The binder covers a row of β-strands and their adjoining loops on a polyketide cyclase / dehydrase and lipid transport protein from Enhygromyxa salina. This surface mixes exposed nonpolar side chains with several acidic ones. All structures and outcomes here are predictions, with no experiments behind them.

Target sequence: MDMGSTQQFAIDVELPIARPPDFVWAALTDWEAAGAWFRSGIERVEPPPDGTRNLTMVSFHFGSEVEERSIQNCKPPEHLDLVWAERSVMVVHSYTLRRLDDGNTAVRLRVTVGSDGLGVLWRRRIEKRVVAADREQLDRFKACVEAR

Starting binder, a 91-residue minibinder: RRRRRAAEAEEELRAKIRRVRRRLRFLLRIFRLKLRMFRRAIDESGDDDSEDIIAEASEYIDEFLDAYRQLEEELREAEEELRRFIRRRRR

Predicted complex (target, then binder):
Amino acid sequence: MDMGSTQQFAIDVELPIARPPDFVWAALTDWEAAGAWFRSGIERVEPPPDGTRNLTMVSFHFGSEVEERSIQNCKPPEHLDLVWAERSVMVVHSYTLRRLDDGNTAVRLRVTVGSDGLGVLWRRRIEKRVVAADREQLDRFKACVEAR
Amino acid sequence: RRRRRAAEAEEELRAKIRRVRRRLRFLLRIFRLKLRMFRRAIDESGDDDSEDIIAEASEYIDEFLDAYRQLEEELREAEEELRRFIRRRRR
Repeated sequence: MDMGSTQQFAIDVELPIARPPDFVWAALTDWEAAGAWFRSGIERVEPPPDGTRNLTMVSFHFGSEVEERSIQNCKPPEHLDLVWAERSVMVVHSYTLRRLDDGNTAVRLRVTVGSDGLGVLWRRRIEKRVVAADREQLDRFKACVEAR
Repeated sequence: RRRRRAAEAEEELRAKIRRVRRRLRFLLRIFRLKLRMFRRAIDESGDDDSEDIIAEASEYIDEFLDAYRQLEEELREAEEELRRFIRRRRR
């Protein structure tokens, strides 16, 4: 049981991608190319040094600012979480891949925004920012994957 | 050319140290928050669910310790390499 199971999803979308799961997984974990789909304004991505593994990090560079994401609950080629935290608010992007009958992939993005008691002041503001930034992320990902 | 390459090598090493320090601070931030969230979930769970949450927390803690130790060792090695690099250039 994941701690996120008791929280509402700020984003919960699923869509088909016209590629098999291993192909989609390779695209998802091709971090240096993530600037095309993950979020606008990314200038550079520093991948985890030894590949996509639990509790390693991806660094997204937005000019002089850097946002870290911790890779967690990684189960290739089916699932990974990207975890970010600030001001006692935790944001988790959960990606789940499921094989469709035609051999293509259903990809689900679920985003949770949780906090401890200290983070309640910032939770709603952070949630609004994340939803605005990432509402169409999975659509962008689909376009990038299918253009390969 | 030789001076430019040495200055580039030093800056690359300093950049690596900054990155590892940033990642260490970030990992600790995630860990502390995650632990507080596990504690809250245990407090809010019934007896049946609490054992599963405790097992999940234990597994998370083990994985965190391995990742944290690895980053600490990477930092130590990079800092030692920088000290050796600076000593060689000053001779």

The binder's first helix makes nearly all the starting contacts. At one end, its Arg19, Arg22 and Arg23 pair with the target's Glu46 and Glu68. In the middle, its Phe26 and Ile30 lie against the strands. Farther along, its Leu33 and Met37 meet the target's Met90, and its Arg36 and Arg40 reach the target's Asp116 and Ser115. Every replacement is made in the binder, and each design is compared with the baseline, the best design up to that point.

The first design combines L27I and I30Y in the first helix and is computed to be strongly unfavorable. In the baseline, Leu27 grazes the target's Leu55 and Ile30 rests on the target's Val83. After the replacements the binder cannot be placed with confidence, so there are no new contacts to read. A tyrosine may be too bulky for the space over Val83, but its effect cannot be separated from that of L27I.

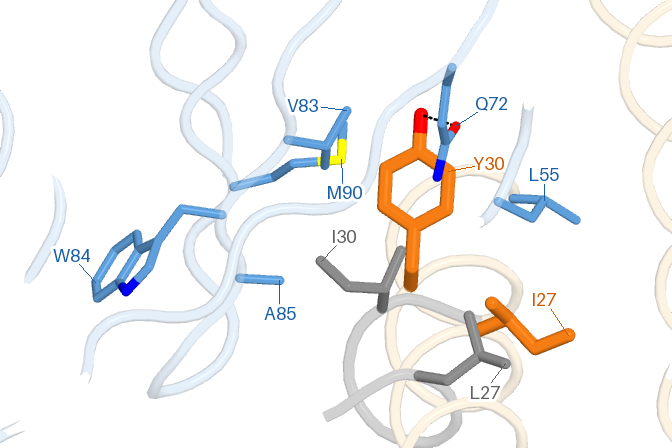
I30Y and L27I near the target's Leu55, Val83 and Met90, with old side chains in gray, new ones in orange and target residues in blue. Dashes in these pictures mark polar contacts in a single prediction; the text goes by what most predictions agree on, which may be fewer bonds.

Pairing L33I with M37V, farther along the same helix, is predicted to diminish binding. Leu33 lies against the target's Ser88, Val89, Met90 and Asp116, whereas isoleucine keeps only Ser88 and Met90. Met37 reaches the target's Met90 and Gly114, but valine makes no lasting contact. The binder's Arg40 also loses its hydrogen bond to the target's Ser115 backbone. Both new side chains branch close to the backbone, which probably suits them poorly to this patch.

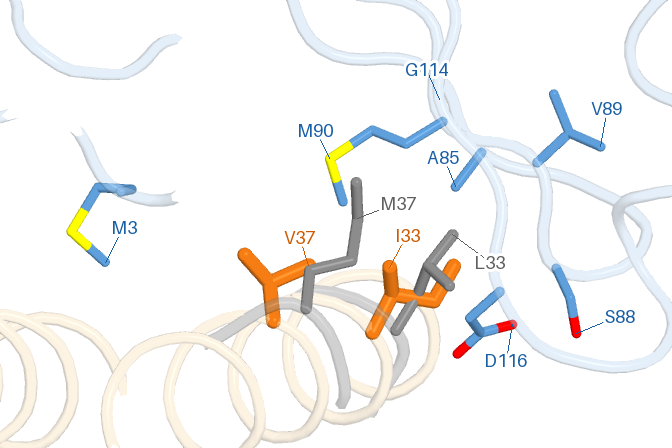
L33I and M37V with the target's Ser88, Val89, Met90, Gly114 and Asp116.

A15R, early in the first helix, leaves the ranking about where it was. Neither alanine nor arginine holds a contact with the target, so the added charge has no partner. The binder's Phe38 picks up a contact with the target's Met1, to no evident benefit.

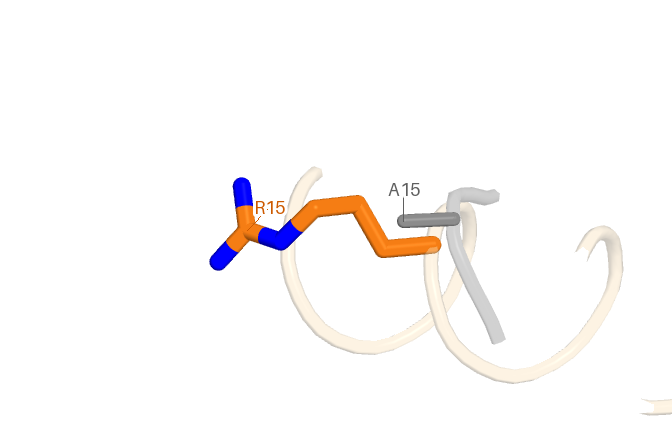
A15R, with no target residue close enough to be drawn.

In the second helix, I53L is computed to be neutral. Ile53 has no regular partner, while leucine touches the target's Met1, as does the binder's Phe38. The tip of a chain is often mobile, which may be why these contacts count for little.

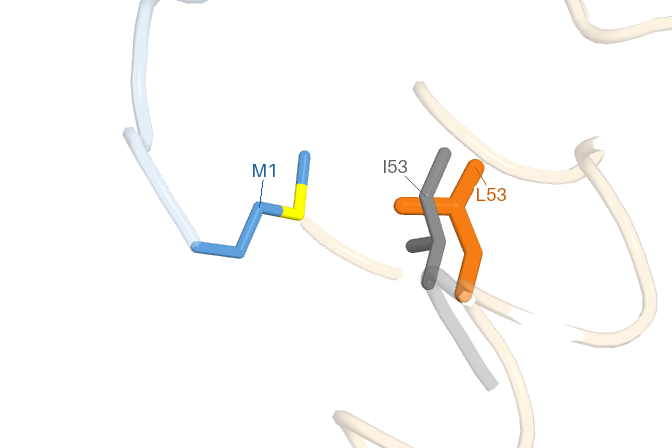
I53L beside the target's Met1.

R23M, in the first helix, is expected to enhance affinity. Arg23 forms a salt bridge with the target's Glu68, hydrogen bonds to Ser59 and to the backbone of Glu46 and Met57, and leans on Met57. Methionine gives up the polar bonds and lies against the target's Thr56 and Met57. The binder shifts as well: its Leu27 and Phe64 settle on the target's Leu55, and its Arg40 on Asp116. Meanwhile its Arg22 loses packing against the target's Val66 and Glu68, and its Phe26 leaves Trp84. A flexible nonpolar side chain seems to seat the helix better here than a charged one, which is costly to strip of water. This design becomes the baseline.

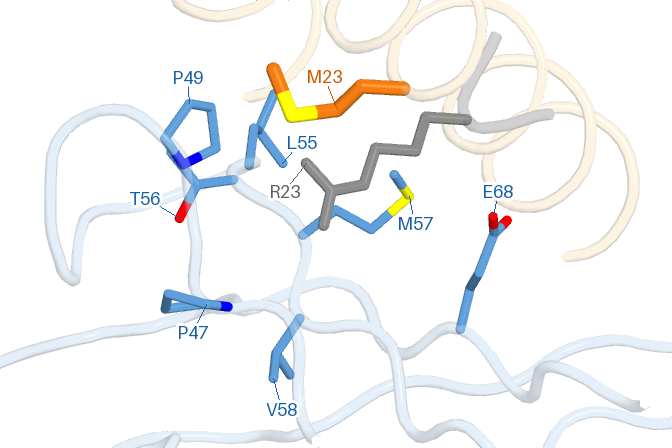
R23M among the target's Pro49, Leu55, Thr56, Met57 and Glu68.

With M37L, the design ranks lower. Met37 now spans the target's Met90, Gly114 and Ser115. Leucine keeps Met90 and Ser115 but trades Gly114 for Asp116, and the binder's Leu71 loses touch with the target's Leu55. Glycine leaves the target's backbone exposed, and a slender, unbranched methionine may fit against it better than leucine or the earlier valine.

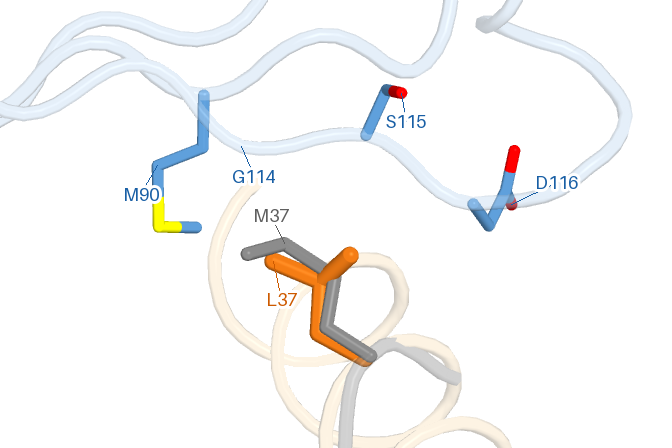
M37L with the target's Met90, Gly114, Ser115 and Asp116.

F31Y makes no appreciable difference to predicted binding. This first-helix position has no stable contact with the target as either residue, so the added hydroxyl contributes nothing to the interface.

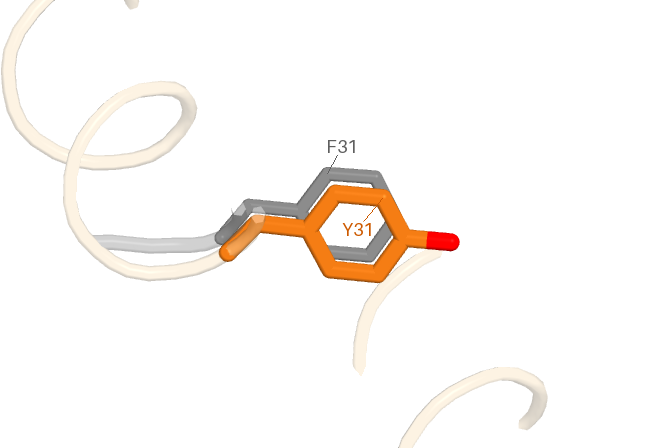
F31Y, with no target residue near enough to appear.

A design with R19T and M37L is computed to be unfavorable. Arg19 forms a salt bridge with the target's Glu46, lies along Glu46 and Pro49, and hydrogen bonds to the backbone of Glu46, Pro47 and Met57. Threonine only brushes Glu46 and Pro49. Leu37 again misses the target's Gly114, and the binder's Arg40 no longer rests against Asp116. Since M37L alone already ranks lower, the result does not show that losing Arg19 is costly.

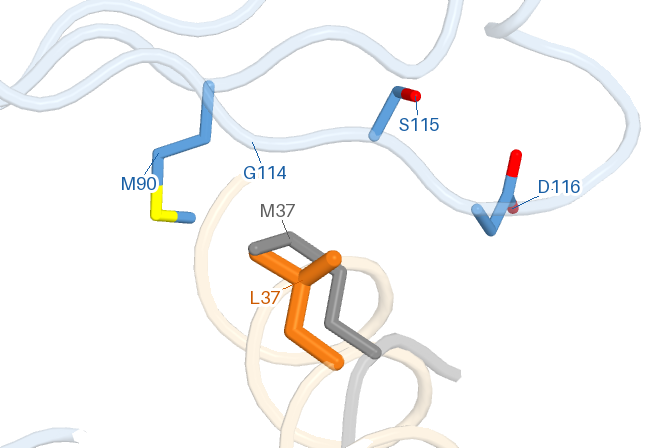
M37L next to the target's Met90 and residues Gly114 to Asp116.

Together, the neighboring replacements R22Y and M23P are expected to reduce affinity. Arg22 forms salt bridges with the target's Glu46 and Glu68; tyrosine instead lies against Met57 and Glu68 and hydrogen bonds to the latter. Proline keeps Met23's contact with the target's Met57 but not with Thr56. The binder's Phe26 also loses the target's Arg69, and its Arg29 loses a salt bridge to Glu86. Proline tends to distort a helix and could explain the decline, though the lost charge pairing could too.

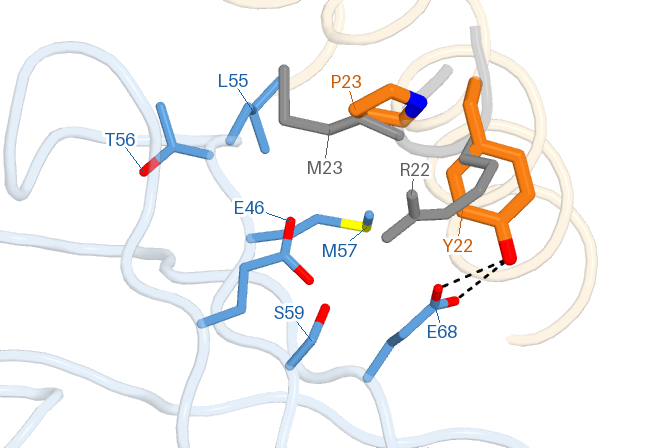
R22Y and M23P with the target's Glu46, Thr56, Met57 and Glu68.

K16R and R40L, at opposite ends of the first helix's contact strip, rank level with the baseline. Lys16 only skims the target's Asp50, while arginine forms a salt bridge with it. Leucine at position 40 stays against the target's Asp116 but cannot make Arg40's hydrogen bond to the Ser115 backbone. The gain and loss may cancel, or both may be minor.

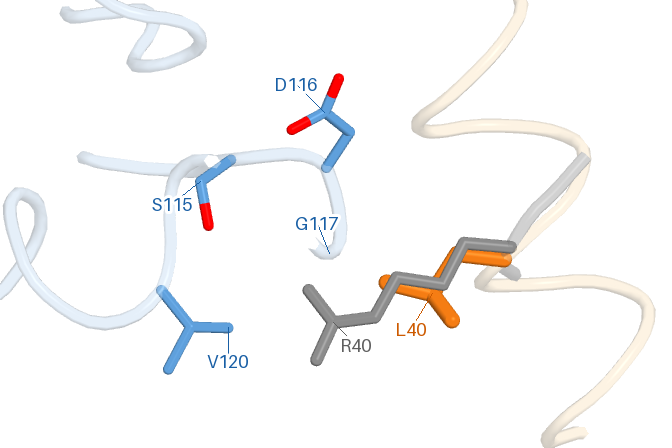
R40L near the target's Ser115, Asp116, Gly117 and Val120.

In the second helix, D49R with A67G is predicted to boost binding. The binder's Asp49 has no lasting contact, and arginine there just reaches the target's Asp2. Ala67 rests on the target's Leu55, which glycine only grazes, and the binder's Phe64 loses Leu55 as well. These contacts do not explain the gain. Swapping a negative charge for a positive one near an acidic residue may help, but neither replacement is tested alone. Both join R23M in the baseline.

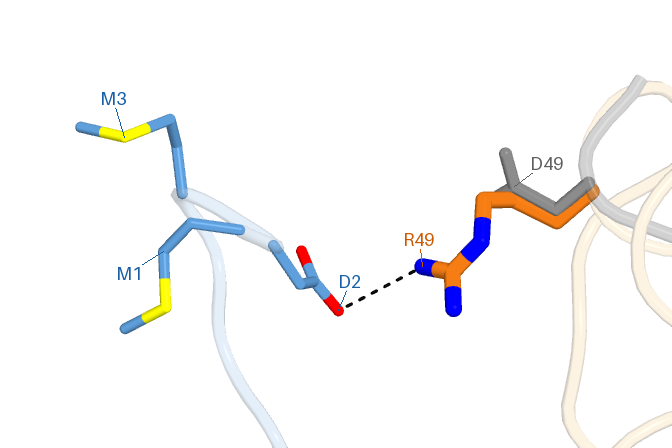
D49R near the target's Met1, Asp2 and Met3.

The design carrying R36Y and R40T in the first helix ranks lower. Arg36 forms a salt bridge with the target's Asp116, whereas tyrosine lies against Ser115 and Asp116 and hydrogen bonds to the Gly117 backbone. Threonine loses Arg40's hold on Ser115 and Asp116 altogether. The binder's Phe26 and Arg29 gain contact with the target's Ala85, but its Lys16 loses a salt bridge to Asp50 and its Arg19 loosens from Glu46. Removing both positive charges beside Asp116 is a plausible cause.

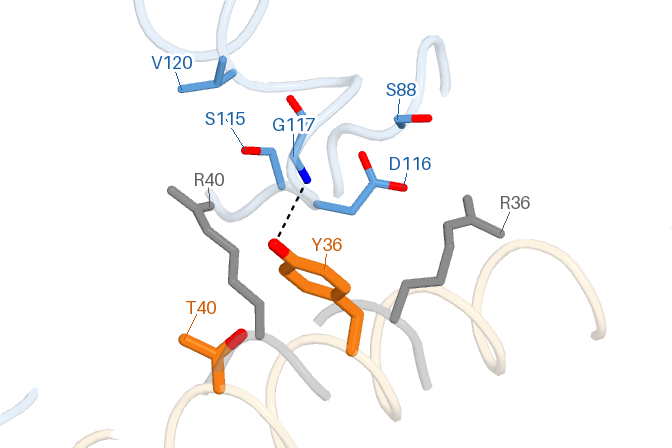
R36Y and R40T with the target's Ser115, Asp116 and Gly117.

A15R with F38Y is expected to leave affinity essentially unchanged. Position 15 again finds no partner. Phe38, in the first helix, has no persistent contact in this baseline, while tyrosine touches the target's Met1, and the binder's Arg40 adds a contact with Gly117. As before, reaching Met1 brings no evident reward.

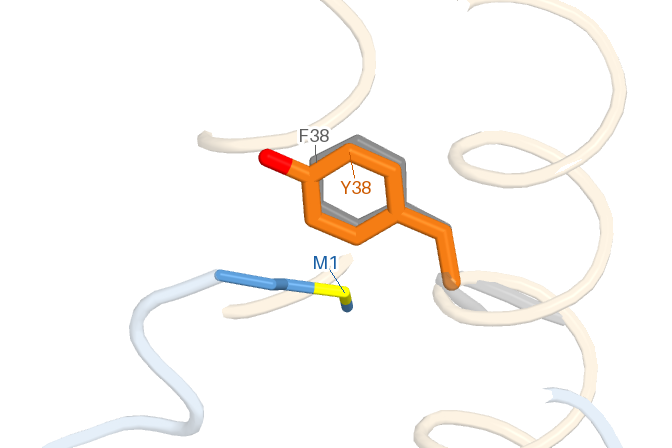
F38Y beside the target's Met1.

Combining R25K with F38Y is also computed to be neutral. Neither first-helix position engages the target consistently before or after, and lysine preserves the charge. Tyr38 does not hold Met1 this time, suggesting that the contact is marginal.

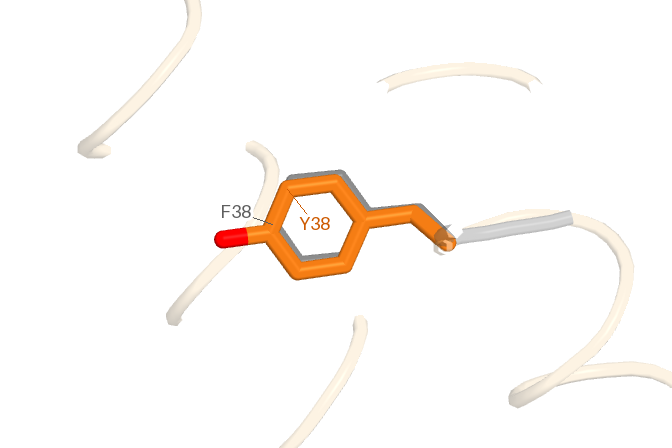
F38Y, with no target residue within drawing distance.

L33K is predicted to diminish binding sharply. Leu33 nestles among the target's Ser88, Val89, Met90 and Asp116. Lysine keeps only Met90 of these, turning toward Ala85 and hydrogen bonding to the Arg87 backbone. Far along the helix, the binder's Lys16 loses its salt bridge to the target's Asp50, and its Arg19 loses contacts with Glu46 and Met57. A charged side chain apparently cannot replace leucine's nonpolar fit, even with Asp116 nearby, and the disturbance spreads across the interface.

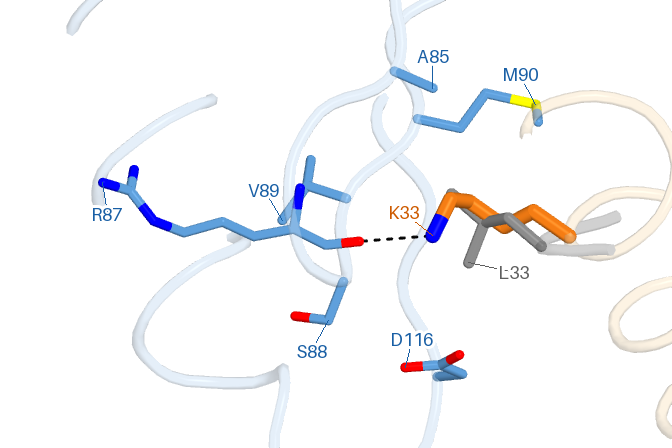
L33K among the target's Ala85, Arg87, Ser88, Val89, Met90 and Asp116.

R19V and L27V together leave predicted binding about the same. Val19 keeps only the target's Pro49, giving up Arg19's salt bridge to Glu46 and all its hydrogen bonds. Val27 touches the target's Leu55 as leucine does. The binder's Arg22 gains contact with the target's Met57, and its Phe64 returns to Leu55, which may compensate. Arg19's elaborate polar network thus appears dispensable, at least in this pairing.

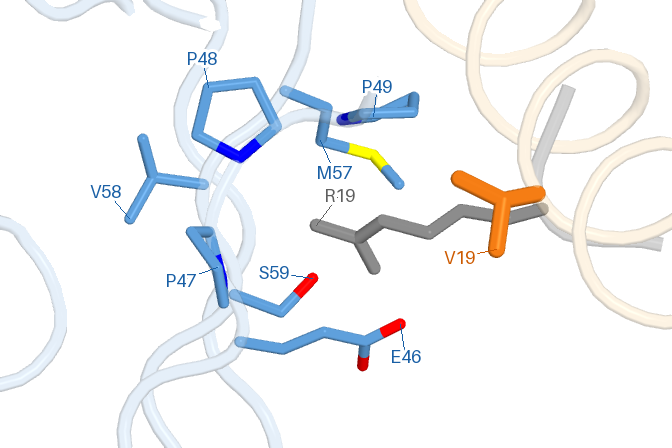
R19V with the target's Glu46, Pro47, Pro49, Met57 and Ser59.

I30L with L33G is expected to reduce affinity greatly. In the baseline, Ile30 covers the target's Val83 and Leu33 fills the patch by Val89 and Met90; the new design yields no reliable bound arrangement. Glycine removes the side chain at 33 and tends to weaken a helix, which fits the sensitivity seen with L33K, although I30L may contribute.

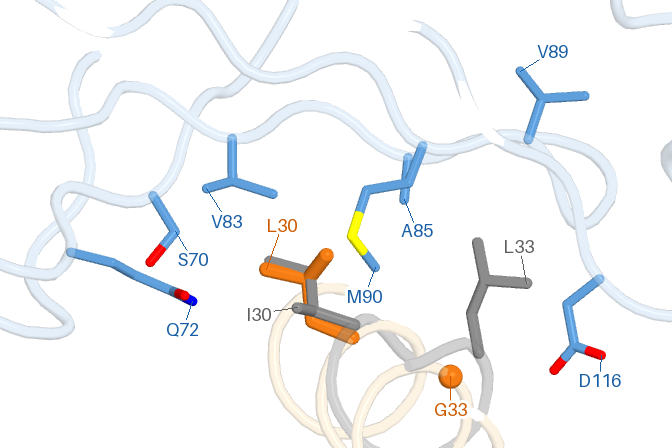
I30L and L33G with the target's Val83, Ala85, Val89, Met90 and Asp116.

The best design overall carries R23M, D49R and A67G. It ranks far higher than the starting binder, and its interface is predicted with confidence.

Final sequence: RRRRRAAEAEEELRAKIRRVRRMLRFLLRIFRLKLRMFRRAIDESGDDRSEDIIAEASEYIDEFLDGYRQLEEELREAEEELRRFIRRRRR

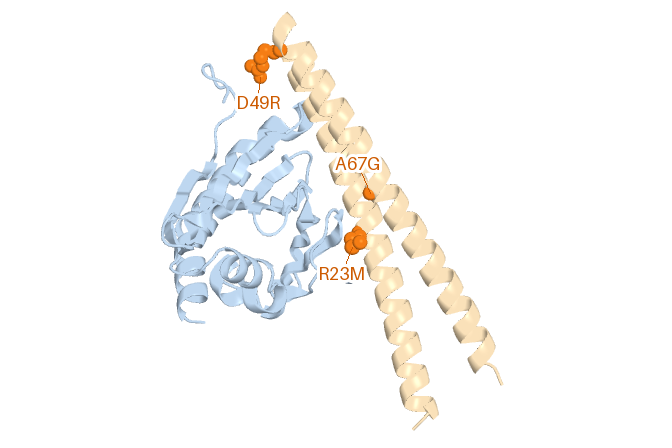
The whole final complex, with the target in pale blue, the binder in pale orange and the side chains that differ from the start as orange spheres.

For this target, the predictions favor a helix with a nonpolar center and positive charges toward its ends. The clearest preferences are for methionine at binder position 23, against the target's Thr56 and Met57; leucine at 33, by Val89 and Met90; and methionine at 37, reaching Gly114. The binder's Phe26 and Ile30 fill the space between. Phe26 is never varied, and both designs that alter Ile30 rank far lower, though each includes another replacement.

Around this center, the modelled interface pairs the binder's Arg22 with the target's Glu68 and its Arg36 with Asp116, and both designs that remove one of these arginines alongside a second replacement rank lower. Arginine at 49 and glycine at 67 are favored as a pair. Binder positions 15, 25, 31, 38 and 53 tolerate the replacements tried, as do 19 and 27 when both become valine. The predictions argue against lysine at 33 and leucine at 37 and, less directly, against β-branched residues at those positions, glycine at 33, tyrosine at 30 and proline at 23.